Client: The target is a Paenibacillaceae protein annotated as containing a nitrile hydratase alpha/thiocyanate hydrolase gamma domain.

Its sequence: MSEAILRNQVIQKAWEDPGFKQRLLTDPKAALQEALGIELPDNITLRTVEEASNEFYLVIPPSPASGVMKTDLTTLSTW

My starting antibody Fv, numbered sequentially along each chain: VH: EVQLVESGGGLVQPGGSLRLSCAASGFTLSDYWIHWVRQAPGKGLEWVASILPSSGMTSYADSVKGRFTISADTSKNTAYLQMNSLRAEDTAVYYCARIKDTSFDYWGQGTLVTVSS VL: DIQMTQSPSSLSASVGDRVTITCRASQSVKDNVAWYQQKPGKAPKLLIYSADKLESGVPSRFSGSRSGTDFTLTISSLQPEDFATYYCQQNFLLRITFGQGTKVEIK

A model of the two together, with the target as the first chain:
Amino acid sequence: MSEAILRNQVIQKAWEDPGFKQRLLTDPKAALQEALGIELPDNITLRTVEEASNEFYLVIPPSPASGVMKTDLTTLSTW
Amino acid sequence: EVQLVESGGGLVQPGGSLRLSCAASGFTLSDYWIHWVRQAPGKGLEWVASILPSSGMTSYADSVKGRFTISADTSKNTAYLQMNSLRAEDTAVYYCARIKDTSFDYWGQGTLVTVSS
Amino acid sequence: DIQMTQSPSSLSASVGDRVTITCRASQSVKDNVAWYQQKPGKAPKLLIYSADKLESGVPSRFSGSRSGTDFTLTISSLQPEDFATYYCQQNFLLRITFGQGTKVEIK
């Protein structure tokens, strides 16, 4: 499963489960662990935001030259 | 020529430890979710653990959480399963498998772990 | 976690028969279901992914379908090489679960 598929499934769960959504917005690493048993390393920071109907976020990833894999940037903020 | 080759299985006493390896060739390990799936003799398939090596994200089945640790060394293109506090019910053939989308498109041939007094 | 209830546990059929194996998910998994064939002493082999899509290299006599939370694997005309055990599998949110398996015997 690519990271994008899991990310979309997590978003879908947040739409369907208000308690999970609230937890995910407050402490996303804890939400993933508590609800799904998914563990992220301590050196990873995960941030979440909820878009309002008239808000969009432009996310600037690290440069491709840095060796960070560029995946699913088009799915993070718009639809 | 995608291949996954498991190794490290054997006979161990209850409470003991083993480390399994899954050597990947024909693809870059860090690009995929890698999983361990086990099958007790004469029984069905059971998911054990998953890792995405690029981020270090992991997940474990409840039956092994706290006892097993999945890891990867991307420089060796190899995933590992460290199994501690082994129990008789952990006796199984252990497969490593790669996910494409949501399904396991390649599996290794498996390595047998026997936990017996 | 989501349970996959597979039936039957075993069946016996003749070459040329139409064979149907079913799985029911305990809650919605959408199309996130796969079917595997496993022969004795071998690793499982992917047949069907995304509920109804045929994996490359798999004979067209195999097909999959979904109705709600009910999933079906069909072999339209059973061949001698189709003797095996078949598993369904769901993967929603990485909480992967398999059906109990169906052993198909030829004769």

Consultant: Nothing here is measured in a lab, so every structure and every effect is a computed prediction.

Client: Should H:D31Y/L:K30Y, in the heavy and light chains respectively, be considered a gain-of-binding candidate?

Consultant: No, it is predicted to lose binding. H:D31 in CDR-H1 has no stable contact, while its tyrosine replacement reaches the target's T71 and T75 (target residues carry no prefix). In CDR-L1, L:K30 only grazes Q12; tyrosine lies against it and hydrogen-bonds to E16. However, L:L94 loses I38, which may outweigh those additions. The starting design remains the incumbent, our running best.

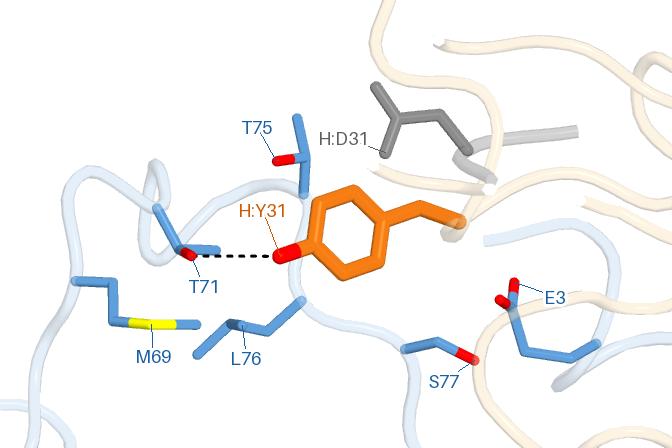
H:D31Y near E3, T71 and T75, with the old side chain gray, the new one orange and target residues blue. The close-ups each come from a single predicted structure, whose polar contacts are dashed; the description keeps to bonds found in a majority of the models.

Client: How do you rate L:N91Q/L:L93W for affinity: positive, negative or null?

Consultant: Negative, by prediction. In CDR-L3, L:N91 brushes M1 and Q9, while L:L93 nestles against Q9, V10, K13 and L36, its backbone hydrogen-bonding to Q9. The candidate has no reliable modelled pose. Tryptophan may crowd that site, but either substitution could be responsible.

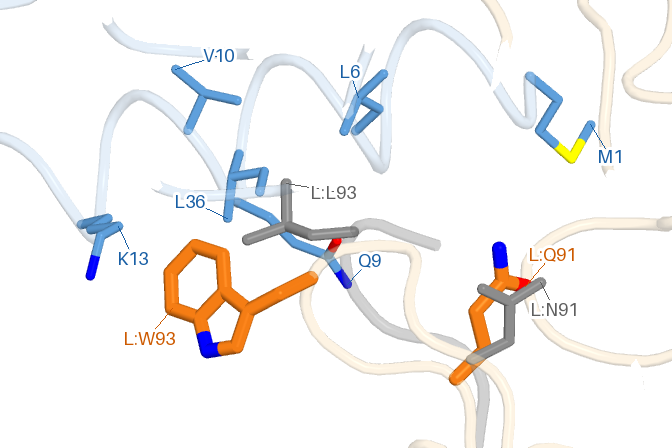
L:N91Q/L:L93W with M1, Q9, V10, K13 and L36.

Client: Does H:D101F leave affinity intact?

Consultant: No, predicted affinity drops. Aspartate and phenylalanine both rest on I5 from CDR-H3, so the ring finds no new partner, and L:L94 again loses I38. A large hydrophobic group may suit this position poorly.

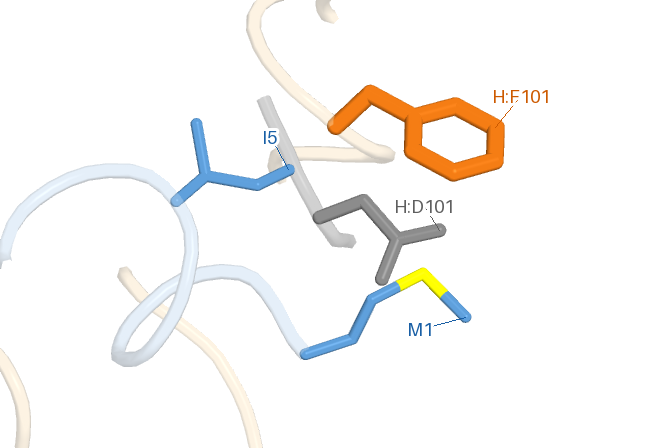
H:D101F beside M1 and I5.

Client: Does H:W33F/H:S55R weaken or strengthen the association?

Consultant: It strengthens the modelled association and becomes the incumbent. In CDR-H1, H:W33 covers M1 and L6 and hydrogen-bonds to the M1 backbone; phenylalanine gives up that bond and sits against S2 and L6. In CDR-H2, H:S55 skims P41 and I44, whereas the long, positive arginine lies along E3 and forms a salt bridge with it. H:M57 also gains I38. This candidate alone cannot apportion the credit.

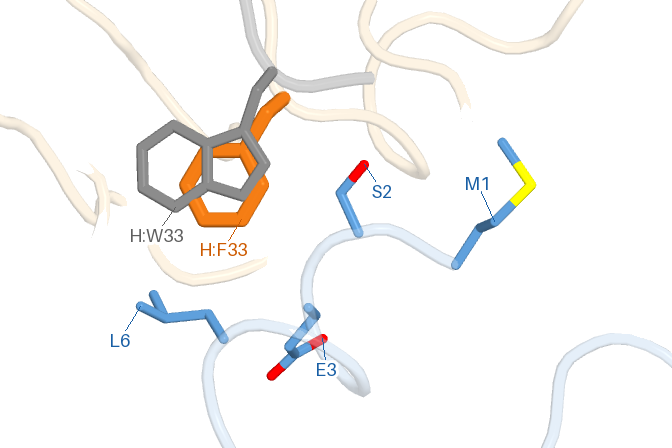
H:W33F among M1, S2, E3 and L6.

Client: Is L:L93G a gain-of-binding candidate?

Consultant: No, it is predicted to lose binding heavily, and no dependable pose emerges. Glycine removes the side chain that fits among Q9, V10, K13 and L36. Its flexibility may also unsettle the backbone that bonds to Q9.

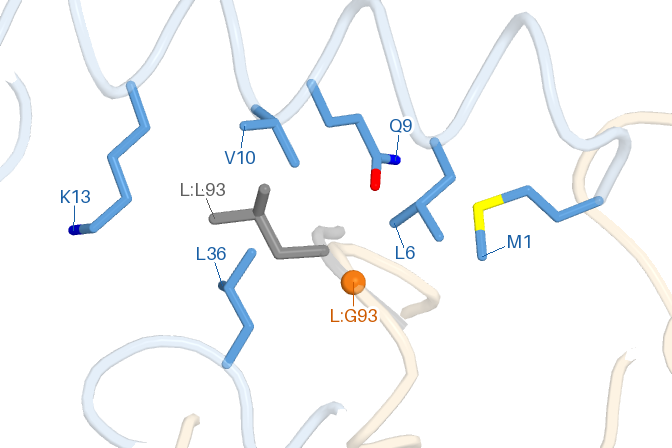
L:L93G with Q9, V10, K13 and L36.

Client: What is your affinity rating for H:T102V?

Consultant: Null, most likely, in the predictions. H:T102 in CDR-H3 leans on I5, while the similarly shaped valine only brushes I5 and Q9. The hydroxyl appears dispensable, but the incumbent keeps threonine.

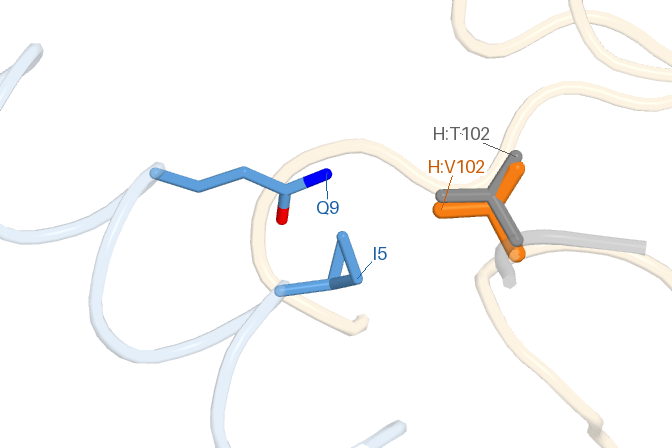
H:T102V near I5 and Q9.

Client: Does affinity survive H:Y32F?

Consultant: Yes, predicted affinity is intact. Neither ring makes lasting contact with the target from this CDR-H1 position, which probably explains why removing the hydroxyl matters little. The incumbent stays.

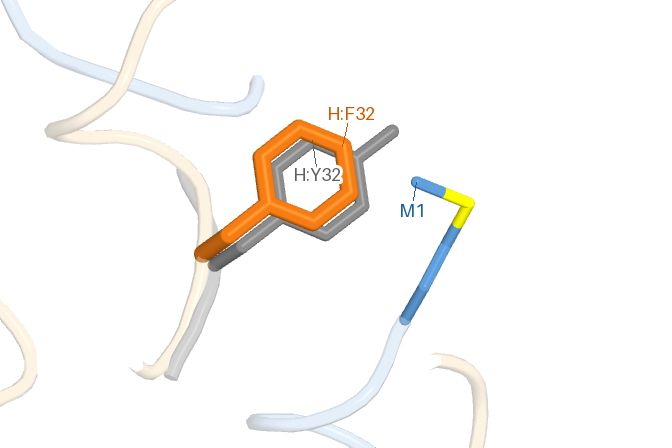
H:Y32F shown with M1.

Client: Does L:K30E weaken or strengthen the association?

Consultant: Neither, as computed. In the incumbent, L:K30 forms a salt bridge with E16. Glutamate puts a like charge near E16 but hydrogen-bonds to Q12. Perhaps that compensates, or the bridge contributes little. Lysine stays.

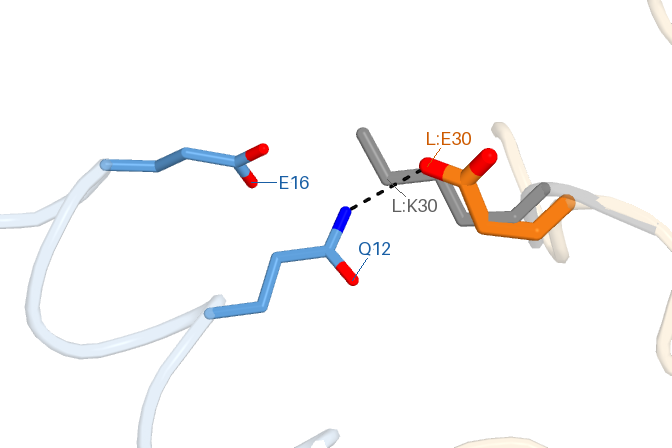
L:K30E beside Q12 and E16.

Client: Would the reversion H:F33W count as a gain of binding?

Consultant: No, the prediction is a loss. Both rings touch S2 and L6, so the contacts do not explain it, although tryptophan does not recover its earlier bond to M1. This isolates position H:33: with H:R55 present, phenylalanine is favored.

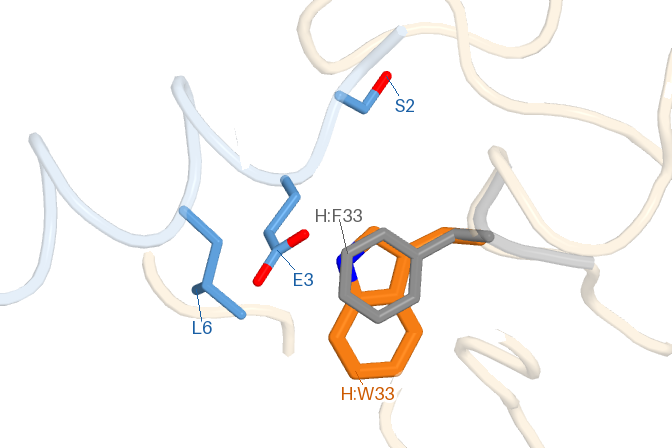
H:F33W with S2, E3 and L6.

Client: Is H:M57F/H:D101A positive, negative or null for affinity?

Consultant: Strongly negative in the predictions, with no trustworthy pose. In the incumbent, H:M57 in CDR-H2 lies against the hydrophobic I38 and L40, while H:D101 touches I5 and hydrogen-bonds through its backbone to S2. A rigid ring may fit worse than flexible methionine, or losing aspartate may disturb CDR-H3; the pair leaves this unresolved.

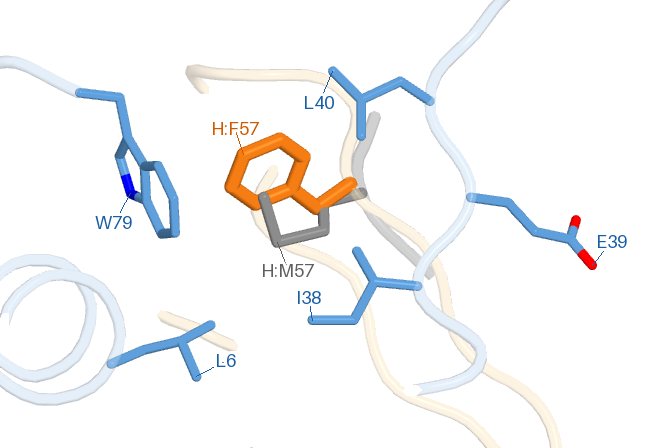
H:M57F near L6, I38, E39 and L40.

Client: Does L:L93Y leave affinity intact?

Consultant: Yes, it is expected to stay about level. Tyrosine keeps the backbone bond to Q9 and lies against Q9, K13 and L36, but loses V10. Elsewhere, L:L94 loses I38, L:N91 gains M1, and H:D101 bonds to S2 backbone to backbone. The site evidently tolerates this ring, though leucine stays.

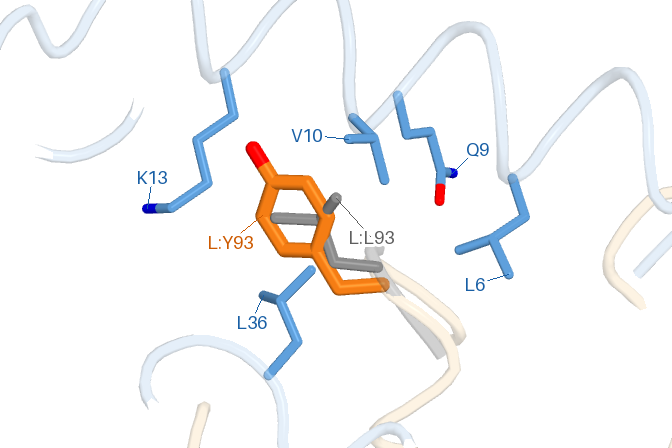
L:L93Y among Q9, V10, K13 and L36.

Client: Which way does L:L93M/L:R95W move the association?

Consultant: It weakens the predicted association greatly. Methionine preserves all of leucine's contacts. Also in CDR-L3, L:R95 only skims L36 and G37, whereas tryptophan settles against L36. These contacts do not account for the drop, and neither substitution can be blamed alone.

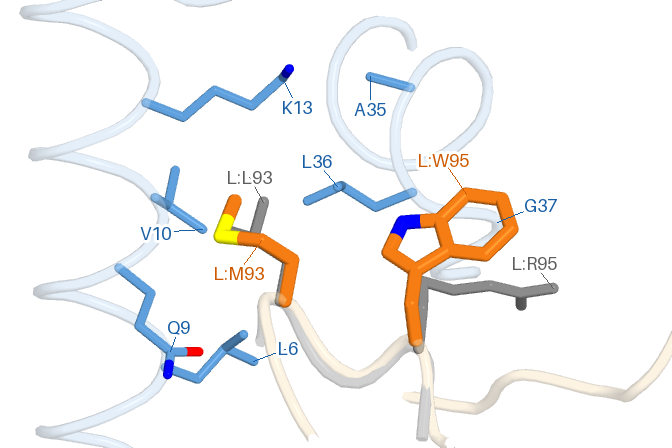
L:L93M/L:R95W with Q9, V10, K13, L36 and G37.

Client: Should H:D101Y be considered a gain-of-binding candidate?

Consultant: No, a large loss is predicted. Aspartate touches I5 and bonds through its backbone to S2, while tyrosine yields no credible pose. Together with the phenylalanine result, this suggests that aromatic bulk, or loss of the carboxylate, disturbs this part of CDR-H3.

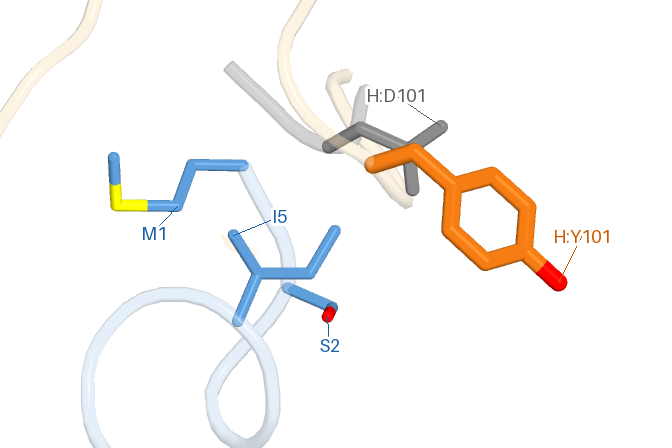
H:D101Y beside M1, S2 and I5.

Client: How does L:F92W rate for affinity?

Consultant: Positive, by prediction, and it becomes the incumbent. L:F92 in CDR-L3 rests on Q9; tryptophan spans both Q9 and Q12. The broader ring plausibly covers more of the target's helix, where glutamine side chains offer surface to lie against.

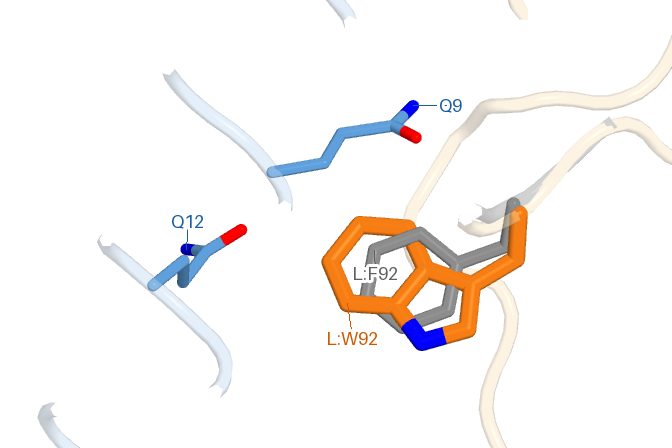
L:F92W with Q9 and Q12.

Client: Is affinity preserved with H:R55S/H:M57F?

Consultant: No, computed affinity falls. Serine gives up arginine's packing and salt bridge with E3, plus a hydrogen bond to the S77 backbone, and merely grazes P41 and I44. Phenylalanine keeps methionine's contacts with I38 and L40 but loses W79. Elsewhere, H:F33 loses E3, H:I99 loses S2, and L:N32 loses a hydrogen bond to Q9. The missing charge pair is a plausible cause, but it is not isolated.

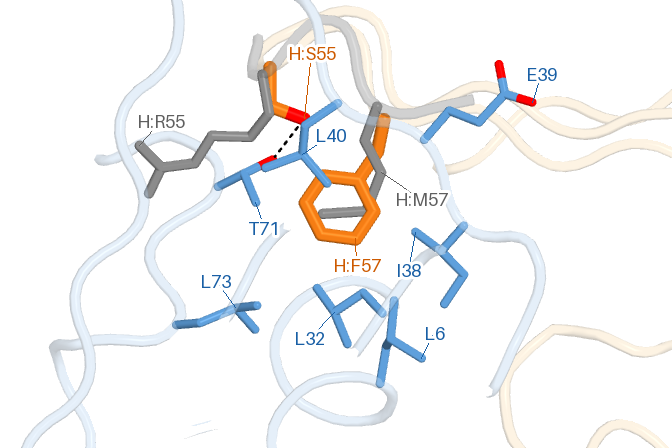
H:R55S/H:M57F near L6, I38, E39 and L40.

Client: With L:W92 in place, does H:F33W weaken or strengthen the association?

Consultant: It weakens it in the prediction. Phenylalanine now touches S2, E3 and L6, whereas tryptophan keeps only L6, and H:I99 loses S2. The smaller ring seems to let the start of the target's helix sit more snugly.

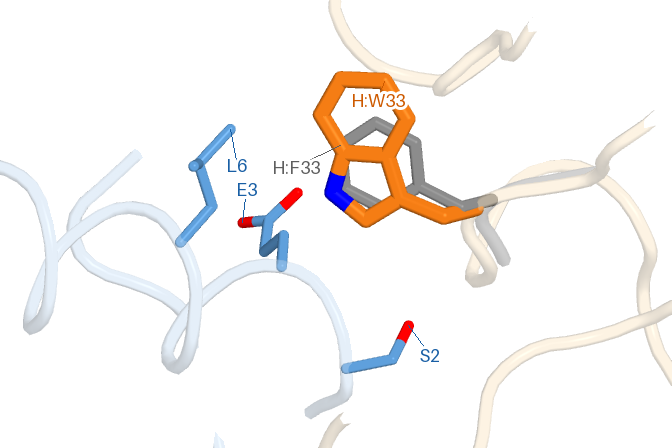
H:F33W alongside S2, E3 and L6.

Client: Does H:M57I/H:T58H gain binding?

Consultant: No, it is expected to lose binding. Isoleucine keeps L40 but loses I38 and W79. Next door, histidine retains threonine's backbone-to-backbone bond with E39 and adds packing and further hydrogen bonding there, while L:N32 loses its bond to Q9. The shorter, branched isoleucine may lack methionine's reach, though histidine could share the blame.

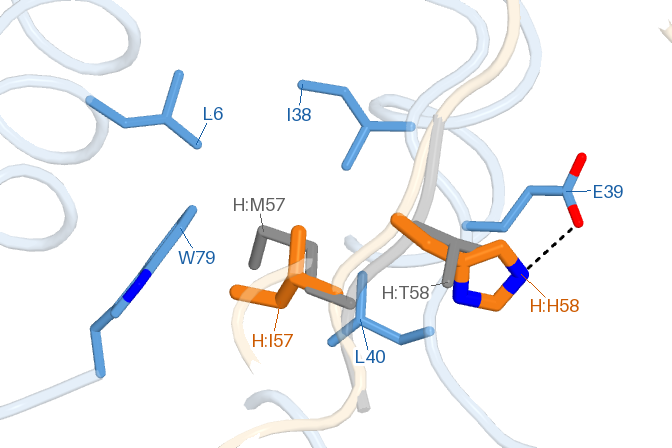
H:M57I/H:T58H with I38, E39, L40 and W79.

Client: Would you rate H:I99E positive, negative or null?

Consultant: Positive for predicted affinity, so it becomes the incumbent. H:I99 in CDR-H3 rests against S2; with glutamate, the residue's backbone hydrogen-bonds to S2 instead, while H:F33 loses E3. A polar residue may suit the target's amino-terminal end, but no salt bridge appears, so the carboxylate's role is uncertain.

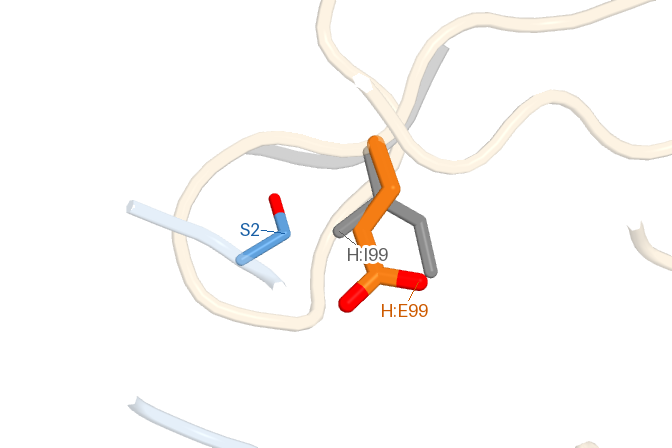
H:I99E beside S2.

Client: Which design comes out best overall?

Consultant: The one carrying H:W33F/H:S55R/H:I99E/L:F92W. It is predicted to bind far better than the start, with a confidently modelled interface.

Its sequence: VH: EVQLVESGGGLVQPGGSLRLSCAASGFTLSDYFIHWVRQAPGKGLEWVASILPSRGMTSYADSVKGRFTISADTSKNTAYLQMNSLRAEDTAVYYCAREKDTSFDYWGQGTLVTVSS VL: DIQMTQSPSSLSASVGDRVTITCRASQSVKDNVAWYQQKPGKAPKLLIYSADKLESGVPSRFSGSRSGTDFTLTISSLQPEDFATYYCQQNWLLRITFGQGTKVEIK

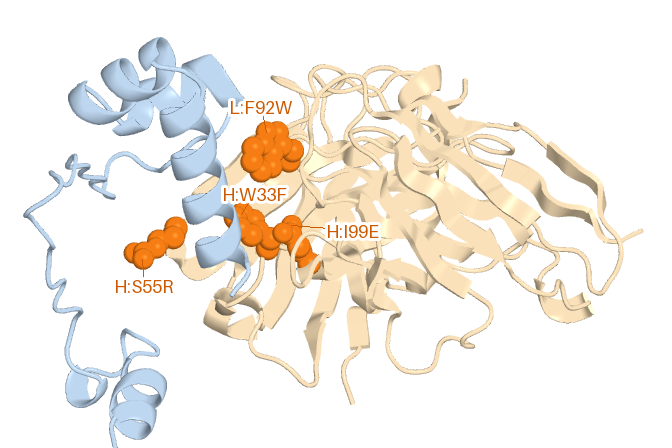
The final complex, with the target pale blue, the binder pale orange and side chains that differ from the start as orange spheres.

Client: What does this target want from a binder?

Consultant: The predictions favor a binder that covers the amino-terminal helix and the loop around I38 to L40. At the helix's start, they prefer phenylalanine at H:33 against S2 and L6, glutamate at H:99 by S2, and aspartate at H:101 by I5. H:L52 and H:R55 meet E3, with arginine supplying the opposite charge, although its separate benefit is untested.

Further along, they favor a broad tryptophan at L:92 over Q9 and Q12, with L:N32 bonding to Q9. L:93 needs a substantial side chain, leucine or tyrosine, against K13 and L36. Hydrophobic H:M57 and L:L94 both reach L6 and I38, the methionine also covering L40, while the H:T58 backbone and framework H:Y60 hold E39. H:32, H:102 and L:30 tolerate the single substitutions tried.

The predictions argue against glycine at L:93, aromatics at H:101 and a return to tryptophan at H:33. Replacing H:M57 or putting tryptophan at L:93 or L:95 also fares badly, though only in combinations. Extra contacts alone are a poor guide, since several candidates add them and still lose predicted affinity.